The target is the putative hydrogenase maturation protease MJ0253 from Methanococcales.

Target sequence: MKKKDILIVGCGNLLFGDDGFGCEVVSKLEKMNLPDNVEVIDAGASGAYYLMTLVDEDIKKIIVVDAIDFDLEPGTIKKIDVDELPNIKKYSFDAHNVPLAPFLKDLHNKGIEVVVIGCQGKEFTMPDIKPGLSEEVAKAVDKAIEIILGEIKK

Starting binder sequence: MSRFMLFLAESRRYFLHNAGRPGAKEYFMEVARRHFRTFKIYGLLSEEDEEGFEDLLDFIRNYN

The predicted pose of the binder on its target:
Amino acid sequence: MKKKDILIVGCGNLLFGDDGFGCEVVSKLEKMNLPDNVEVIDAGASGAYYLMTLVDEDIKKIIVVDAIDFDLEPGTIKKIDVDELPNIKKYSFDAHNVPLAPFLKDLHNKGIEVVVIGCQGKEFTMPDIKPGLSEEVAKAVDKAIEIILGEIKK
Amino acid sequence: MSRFMLFLAESRRYFLHNAGRPGAKEYFMEVARRHFRTFKIYGLLSEEDEEGFEDLLDFIRNYN
Repeated sequence: MKKKDILIVGCGNLLFGDDGFGCEVVSKLEKMNLPDNVEVIDAGASGAYYLMTLVDEDIKKIIVVDAIDFDLEPGTIKKIDVDELPNIKKYSFDAHNVPLAPFLKDLHNKGIEVVVIGCQGKEFTMPDIKPGLSEEVAKAVDKAIEIILGEIKK
Repeated sequence: MSRFMLFLAESRRYFLHNAGRPGAKEYFMEVARRHFRTFKIYGLLSEEDEEGFEDLLDFIRNYN
């Protein structure tokens, strides 16, 4: 593997409506020509596990992409300050989800730049499958990519 | 139980919940394949994990 210093991690589950936002964003990023120092991870429900396992001393920046439920207008994108992250796991299907927020705060305190890009979902359908993003959230995917590409260049 | 085996168990449970829905087989197999691919790329799968993956796909494929 080439040496990487930026991780982009997409979280969520494509099967359950707008919970697929992070996965859709990284699916598109994987098809793009990204700089050699950037790694894109389709983490699904295992995002914290990947970060705990794969973050090493070479990683300088982590960009997390996830759907949020902050009672905003659907499709709203927020760059969320890691110090303001709630401890509540957005991805809801599991007794086995590792909380991401405390881990991200720990990485931030160790000097790693942490950027969280959240999109307000409209439809969270778990446990009933309804693959596909709502119109509002689907329209936000390209906007999220623009923000991510800007973060990579900083 | 490995993190990947936990994912397989969750997938089976939620597949069974949705098995009567059109396209459920295809959707659950596709998500399982995506998750497997990511774990495999990073060398995070044991032999047991890989056997469990194939067992899940066979289970879904043959479900009636």

Every structure and binding effect described here is a computer prediction rather than a measurement.

## Trial 1: Tyr14→Met and Arg21→Leu

Binder Tyr14, in helix 1, rests on target Met126 and Pro127, while loop residue Arg21 lies against target Ile129 and hydrogen-bonds to its backbone. What do Tyr14→Met and Arg21→Leu do together?

The pair is computed to be unfavorable, so the starting binder remains the parent sequence, the best design so far. No reliable binding geometry emerges. Losing the aromatic ring or the hydrogen bond could be responsible, but their effects cannot be separated.

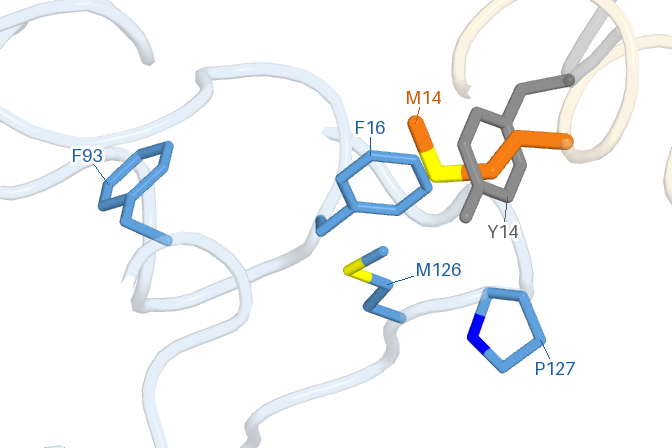
Tyr14→Met is shown near target Phe16, Met126 and Pro127, with the old side chain gray, the new one orange and target residues blue. Throughout, dashed lines are the polar contacts of just the one model drawn; only those that persist from model to model count as bonds in the text.

## Trial 2: Leu44→Pro

Leu44, in a binder loop, leans on target Tyr50. How does Leu44→Pro fare?

This mutation is computed to be unfavorable, and the binder's placement becomes uncertain. Proline has a shorter reach and restricts the backbone, so it may fail to meet the tyrosine ring as leucine does.

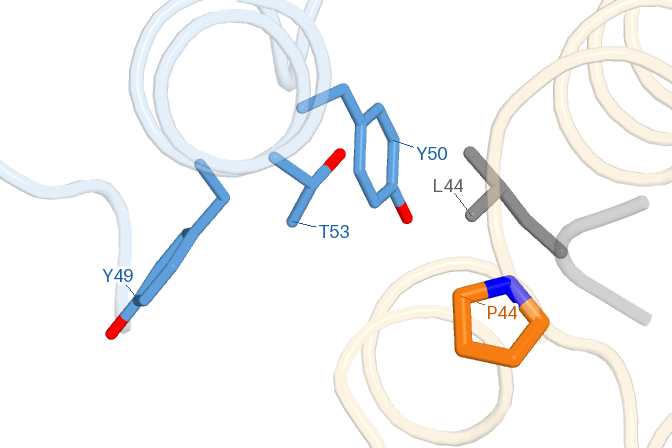
Leu44→Pro appears beside target Tyr49, Tyr50 and Thr53.

## Trial 3: Arg34→Glu

From binder helix 2, Arg34 touches target Leu14 and forms a salt bridge with target Asp42. What follows from Arg34→Glu?

The charge reversal is computed to be unfavorable. There is no dependable model of the new contacts, but glutamate would probably turn the attraction to Asp42 into repulsion.

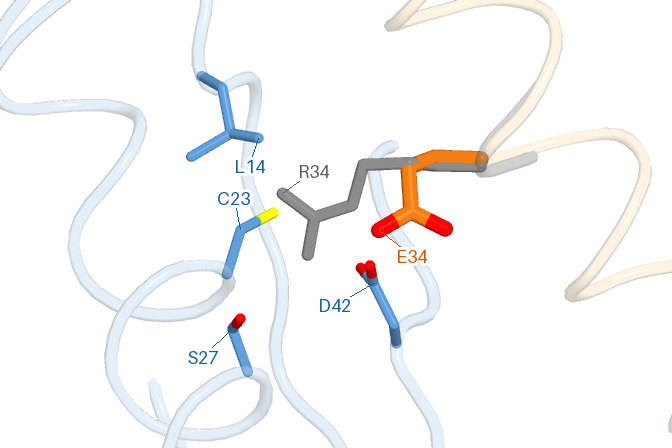
Arg34→Glu is overlaid on the parent's pose, with target Leu14, Cys23, Ser27 and Asp42.

## Trial 4: Tyr14→Phe and Asn18→Tyr

In binder helix 1, Tyr14 covers target Met126 and Pro127, and Asn18 hydrogen-bonds to the backbone of target Pro127 and Ile129. What is the effect of Tyr14→Phe with Asn18→Tyr?

Together they are computed to be unfavorable, leaving the complex poorly defined. A bulky tyrosine is unlikely to reproduce the small amide's backbone bonds, although the hydroxyl removed at position 14 may also matter.

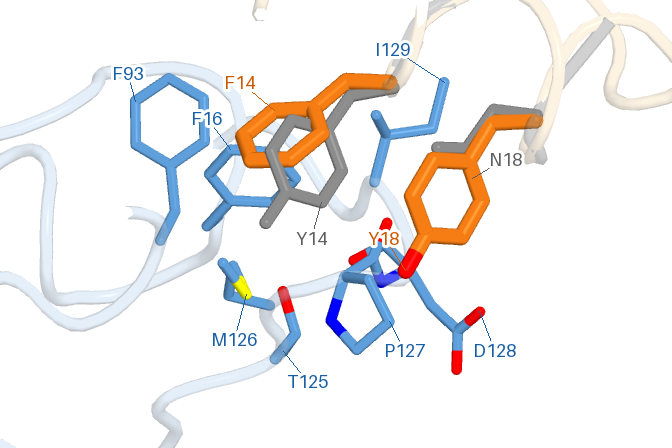
Tyr14→Phe and Asn18→Tyr are superimposed on the parent's pose near target Met126, Pro127, Asp128 and Ile129.

## Trial 5: Thr38→Trp

Thr38, in binder helix 2, hydrogen-bonds to the backbone of target Asp42 and sits against target Tyr50. What does Thr38→Trp do?

Tryptophan here is computed to be unfavorable, and the binder cannot be placed with confidence. The large ring likely crowds a site that suits threonine, and it lacks the hydroxyl for the backbone bond.

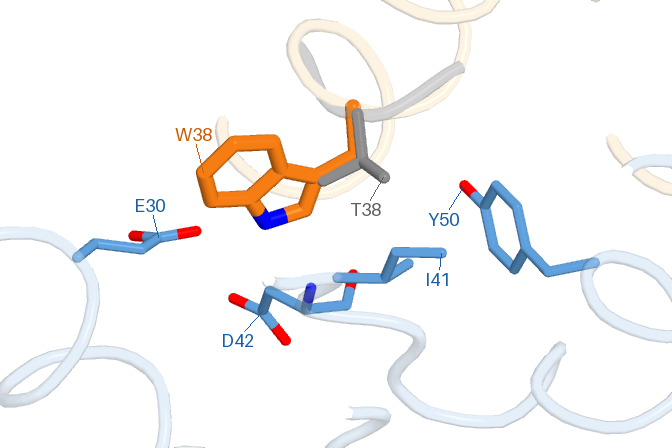
Thr38→Trp is laid onto the parent's pose beside target Ile41, Asp42 and Tyr50.

## Trial 6: Arg3→Ser

Early in binder helix 1, Arg3 lies along target Tyr49 and hydrogen-bonds to target Ser46 and the Ala45 backbone. How does Arg3→Ser compare with the parent sequence?

The substitution is computed to be unfavorable. No trustworthy arrangement of the chains results; one possibility is that serine offers too little surface to cover Tyr49.

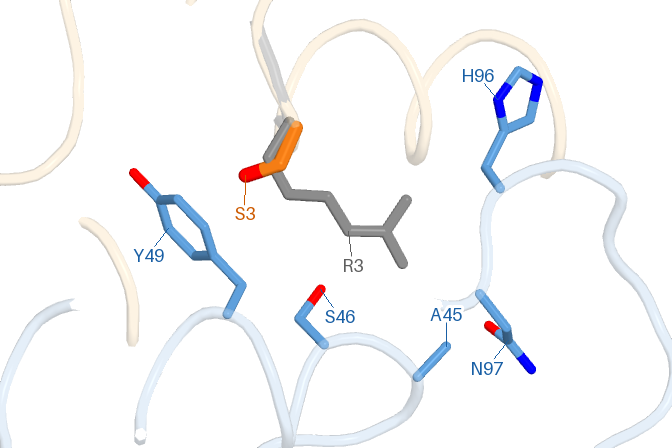
Arg3→Ser is overlaid on the parent's pose near target Ala45, Ser46 and Tyr49.

## Trial 7: Ile41→Lys

The binder's Ile41, in helix 2, makes no consistent contact with the target. What happens with Ile41→Lys?

This mutation is computed to be strongly favorable, and it enters the parent sequence. Lys41 forms a salt bridge with target Glu39. Its long, positive side chain apparently turns an idle position into an additional point of attachment.

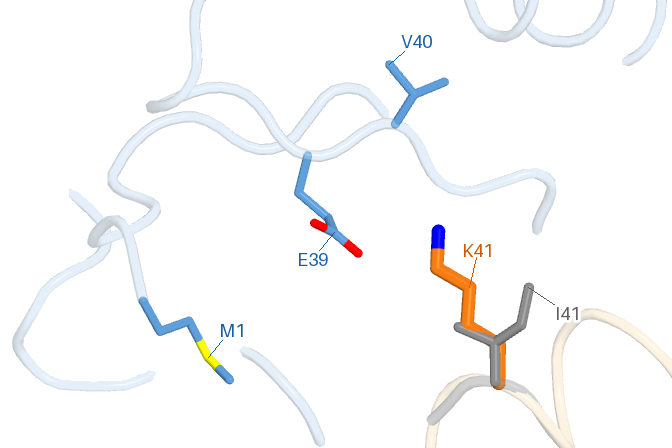
Binder Ile41→Lys is drawn with target Met1, Glu39 and Val40.

## Trial 8: His35→Asp

His35, in binder helix 2, fits against target Gly44 and hydrogen-bonds to target Ser46. What comes of His35→Asp?

The change is computed to be strongly unfavorable. Asp35 only grazes target Tyr50. Elsewhere, binder Arg34 leaves target Leu14, binder Phe39 loses its backbone hydrogen bond to Tyr50, and the Lys41 salt bridge disappears. These scattered losses suggest that histidine helps seat the whole helix.

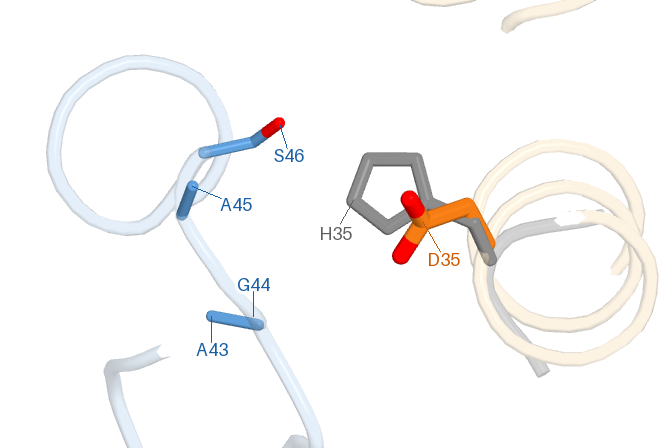
His35→Asp is shown with target Ala43, Gly44, Ala45 and Ser46.

## Trial 9: Phe7→Trp

Phe7, in binder helix 1, just brushes target Phe93. What is the result of Phe7→Trp?

The larger ring is computed to be highly unfavorable. Trp7 has no persistent target contact, and losing so light a touch does not explain so large an effect.

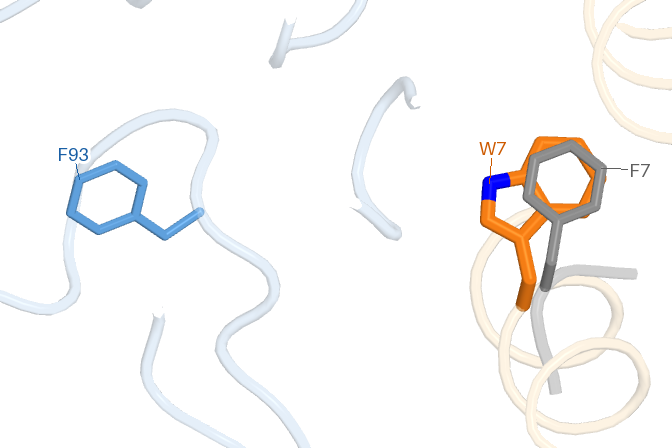
Phe7→Trp appears with target Phe93.

## Trial 10: Leu44→Val

The binder's loop residue Leu44 still rests on target Tyr50. How does Leu44→Val affect the design?

Valine is computed to be strongly unfavorable, with no well-defined complex. Both valine and proline are nonpolar but shorter than leucine, which suggests that reach and shape matter here.

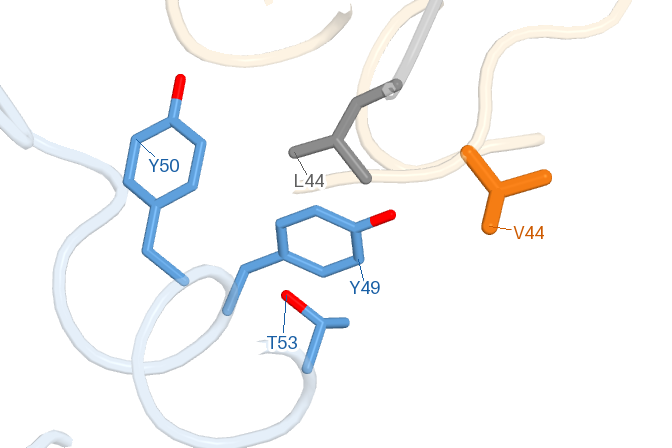
Leu44→Val is drawn beside target Tyr49, Tyr50 and Thr53.

## Trial 11: His35→Lys

With binder His35 touching target Gly44 and bonding to target Ser46, what does His35→Lys do to the interface?

The mutation is computed to be highly unfavorable, and the binder's position is unresolved. Since replacements of either charge fare poorly, the site probably depends on histidine's flat shape and hydrogen-bonding geometry.

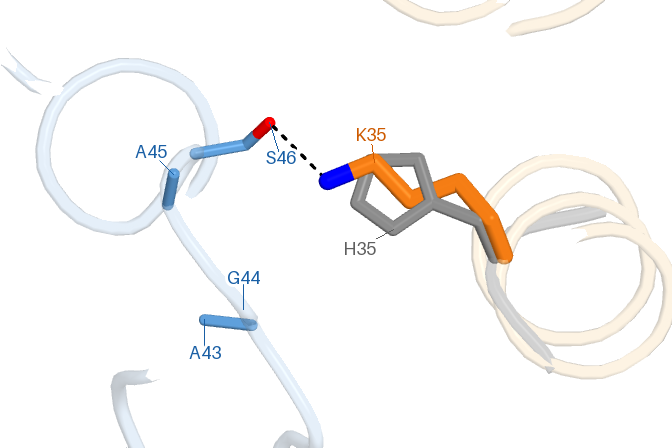
His35→Lys is shown against the target stretch from Ala43 to Ser46.

## Trial 12: Arg21→Lys

In the current parent sequence, loop residue Arg21 lies against target Ile129. What is the effect of Arg21→Lys?

The exchange is computed to be favorable and is carried forward. Lys21 keeps the Ile129 contact and adds a salt bridge with target Asp128. Binder Tyr27 also reaches Ile129, and binder Leu44 meets target Thr53. Lysine may place its charge better, though the added packing could contribute too.

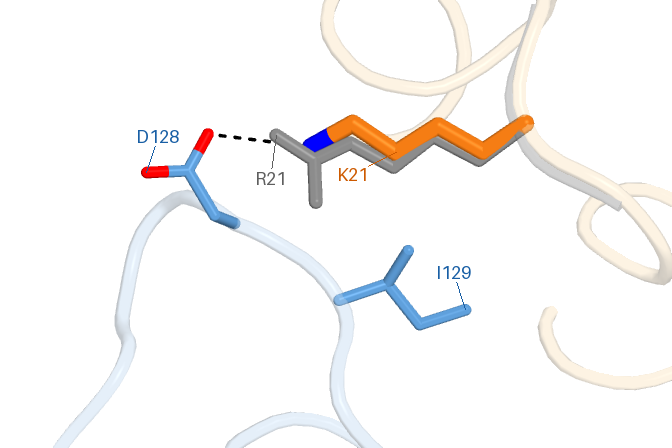
Arg21→Lys appears with target Asp128 and Ile129.

## Trial 13: Arg3→Pro

Binder Arg3 now touches target Tyr49 and forms a salt bridge with target Asp94. How does Arg3→Pro fare?

It is computed to be roughly neutral, and the parent sequence keeps arginine. Pro3 contacts target Tyr49 and His96, while binder Leu44 loses target Thr53. The ring's packing may offset the missing salt bridge, and proline is often tolerated in a helix's first turn.

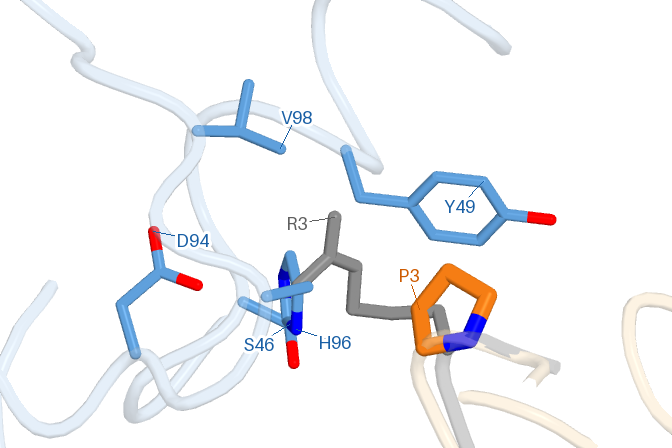
Arg3→Pro is drawn near target Tyr49, Asp94 and His96.

## Trial 14: Tyr42→Leu

Tyr42, in binder helix 2, nestles among target Glu39, Ile41, Tyr50 and Leu54, and hydrogen-bonds to Glu39. What follows from Tyr42→Leu?

Leucine is computed to be unfavorable. It retains only Tyr50, and binder Phe39 loses its contact with target Ser46 and its backbone bond to Tyr50. A new hydrogen bond from binder Lys41 to the backbone of target Val40 apparently cannot make up for tyrosine's ring and hydroxyl.

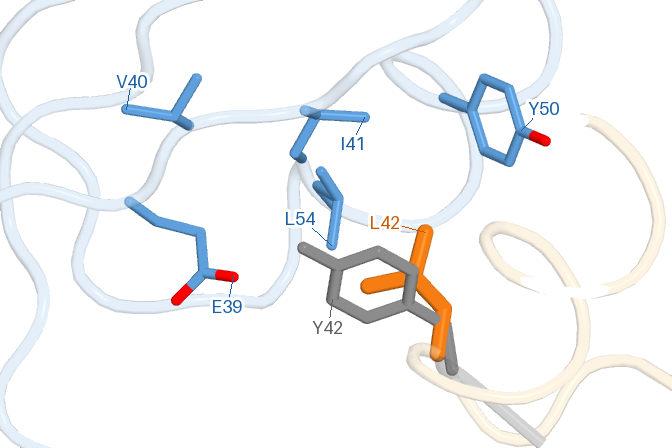
Tyr42→Leu is shown among target Glu39, Val40, Ile41, Tyr50 and Leu54.

## Trial 15: Phe28→Ile

Phe28, in binder helix 2, makes hydrophobic contact with target Leu15 and Ile129. What does Phe28→Ile do?

The effect is computed to be about neutral, so the parent sequence stays as it is. Ile28 touches the same residues, suggesting that an aromatic ring is unnecessary. Binder Lys21 trades its salt bridge and packing for a hydrogen bond to the Ile129 backbone, binder His35 gains packing against target Ser46, and binder Arg3 loses its salt bridge.

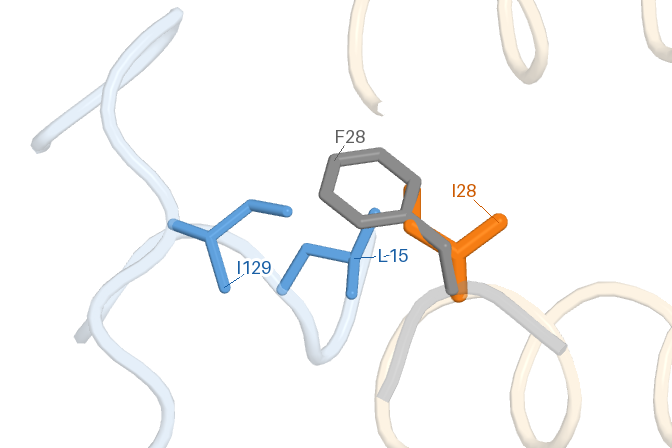
Phe28→Ile appears beside target Leu15 and Ile129.

## Trial 16: Asn18→His

Binder Asn18 hydrogen-bonds to the backbone of target Pro127 and Ile129 while resting against Asp128 and Ile129. What happens with Asn18→His?

This mutation is computed to be strongly unfavorable, and no credible bound arrangement is found. Histidine can form hydrogen bonds, but its ring probably cannot match the amide's fit to this backbone.

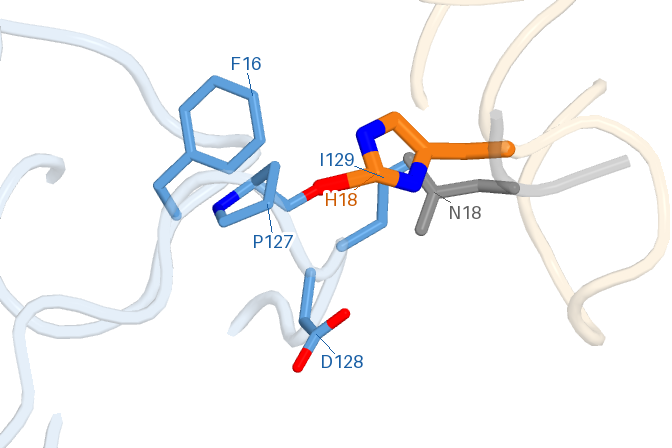
Asn18→His is drawn with target Phe16, Pro127, Asp128 and Ile129.

## Trial 17: Tyr42→Ala

Binder Tyr42 bonds to target Glu39 and also touches target Ile41, Tyr50 and Leu54. How does Tyr42→Ala compare?

Alanine is computed to be highly unfavorable. Ala42 reaches only Tyr50, binder Phe39 loses both its packing and its backbone bond there, and binder Tyr27 leaves target Ile129. Binder His35 gains packing with target Ser46, and binder Thr38 a backbone bond to Tyr50, seemingly without compensating. Alongside the leucine result, this suggests that side-chain bulk matters at position 42.

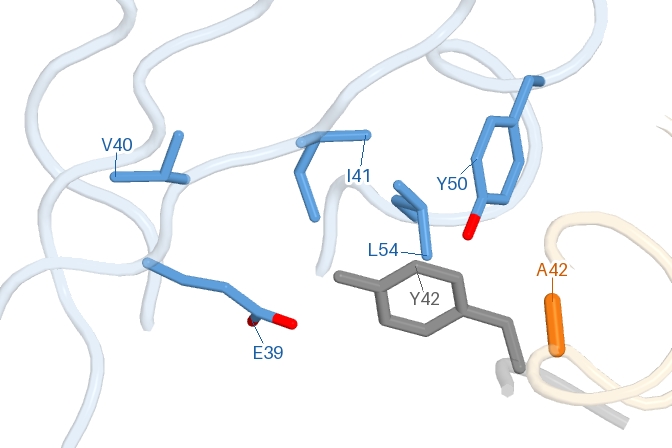
Tyr42→Ala is shown among target Glu39, Ile41, Tyr50 and Leu54.

## Trial 18: Arg3→Glu and Phe28→Ile

Binder Arg3 touches target Tyr49 and pairs with target Asp94, while binder Phe28 meets target Leu15 and Ile129. What do Arg3→Glu and Phe28→Ile do together?

The combination is computed to be favorable, and both mutations are kept. Glu3 hydrogen-bonds to target Ser46 and lies against Ser46 and Tyr49, while Ile28 preserves the hydrophobic contacts. Binder Lys21 again exchanges its salt bridge and packing for a bond to the Ile129 backbone. Binder Arg34 gains a bond to the backbone of target Cys23, and binder Leu44 loses target Thr53.

Because Phe28→Ile alone is about neutral in the same parent sequence, the gain likely involves Glu3, although it may require both mutations.

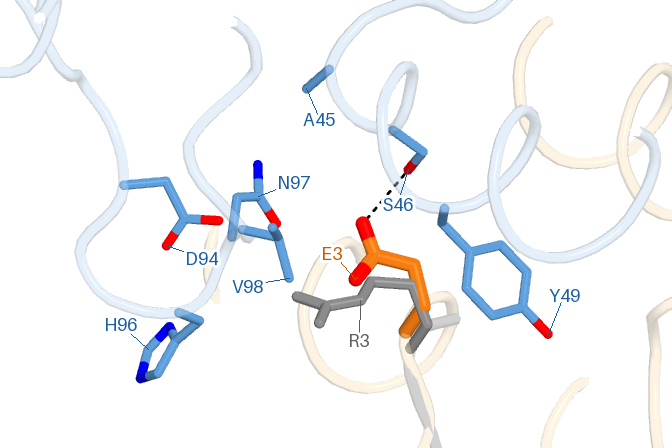
Arg3→Glu is drawn near target Ser46, Tyr49, Asp94 and His96.

## The resulting design

The best design overall comes from trial 18 and carries Arg3→Glu, Arg21→Lys, Phe28→Ile and Ile41→Lys. Relative to the start, this set is computed to be strongly favorable, and its interface is predicted with confidence.

Final binder sequence: MSEFMLFLAESRRYFLHNAGKPGAKEYIMEVARRHFRTFKKYGLLSEEDEEGFEDLLDFIRNYN

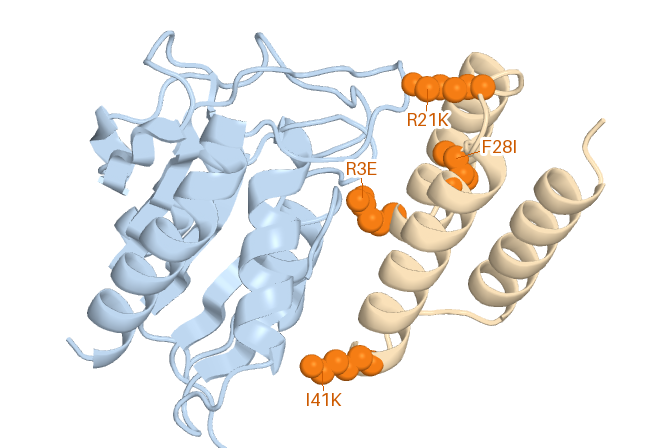
The whole final complex has the target in pale blue and the binder in pale orange, with side chains that differ from the start as orange spheres.

## What this target wants from a binder

Along binder helix 2, the predictions favor positive side chains facing the target's acids: Arg34 opposite Asp42 and Lys41 opposite Glu39. Between them, they favor closely fitting polar residues, with His35 bonding to target Ser46 and Thr38 to the Asp42 backbone. Binder Phe39, Tyr42 and the loop's Leu44 supply large side chains around target Tyr50, with Tyr42 also bonding to Glu39.

At the target loop from Met126 to Pro131, the favored design uses the amide of binder Asn18 for backbone hydrogen bonds, supported by binder Tyr14, His17, Lys21 and Tyr27. Binder position 28 accepts either hydrophobic residue tried, phenylalanine or isoleucine. Position 3 appears to need contact with target Tyr49 more than a positive charge, and glutamate is favored there alongside Ile28.

The predictions argue against reversing the binder's charge at position 34, replacing His35 with a charged residue, enlarging the side chains at 7, 18 or 38, and shortening those at 42 or 44.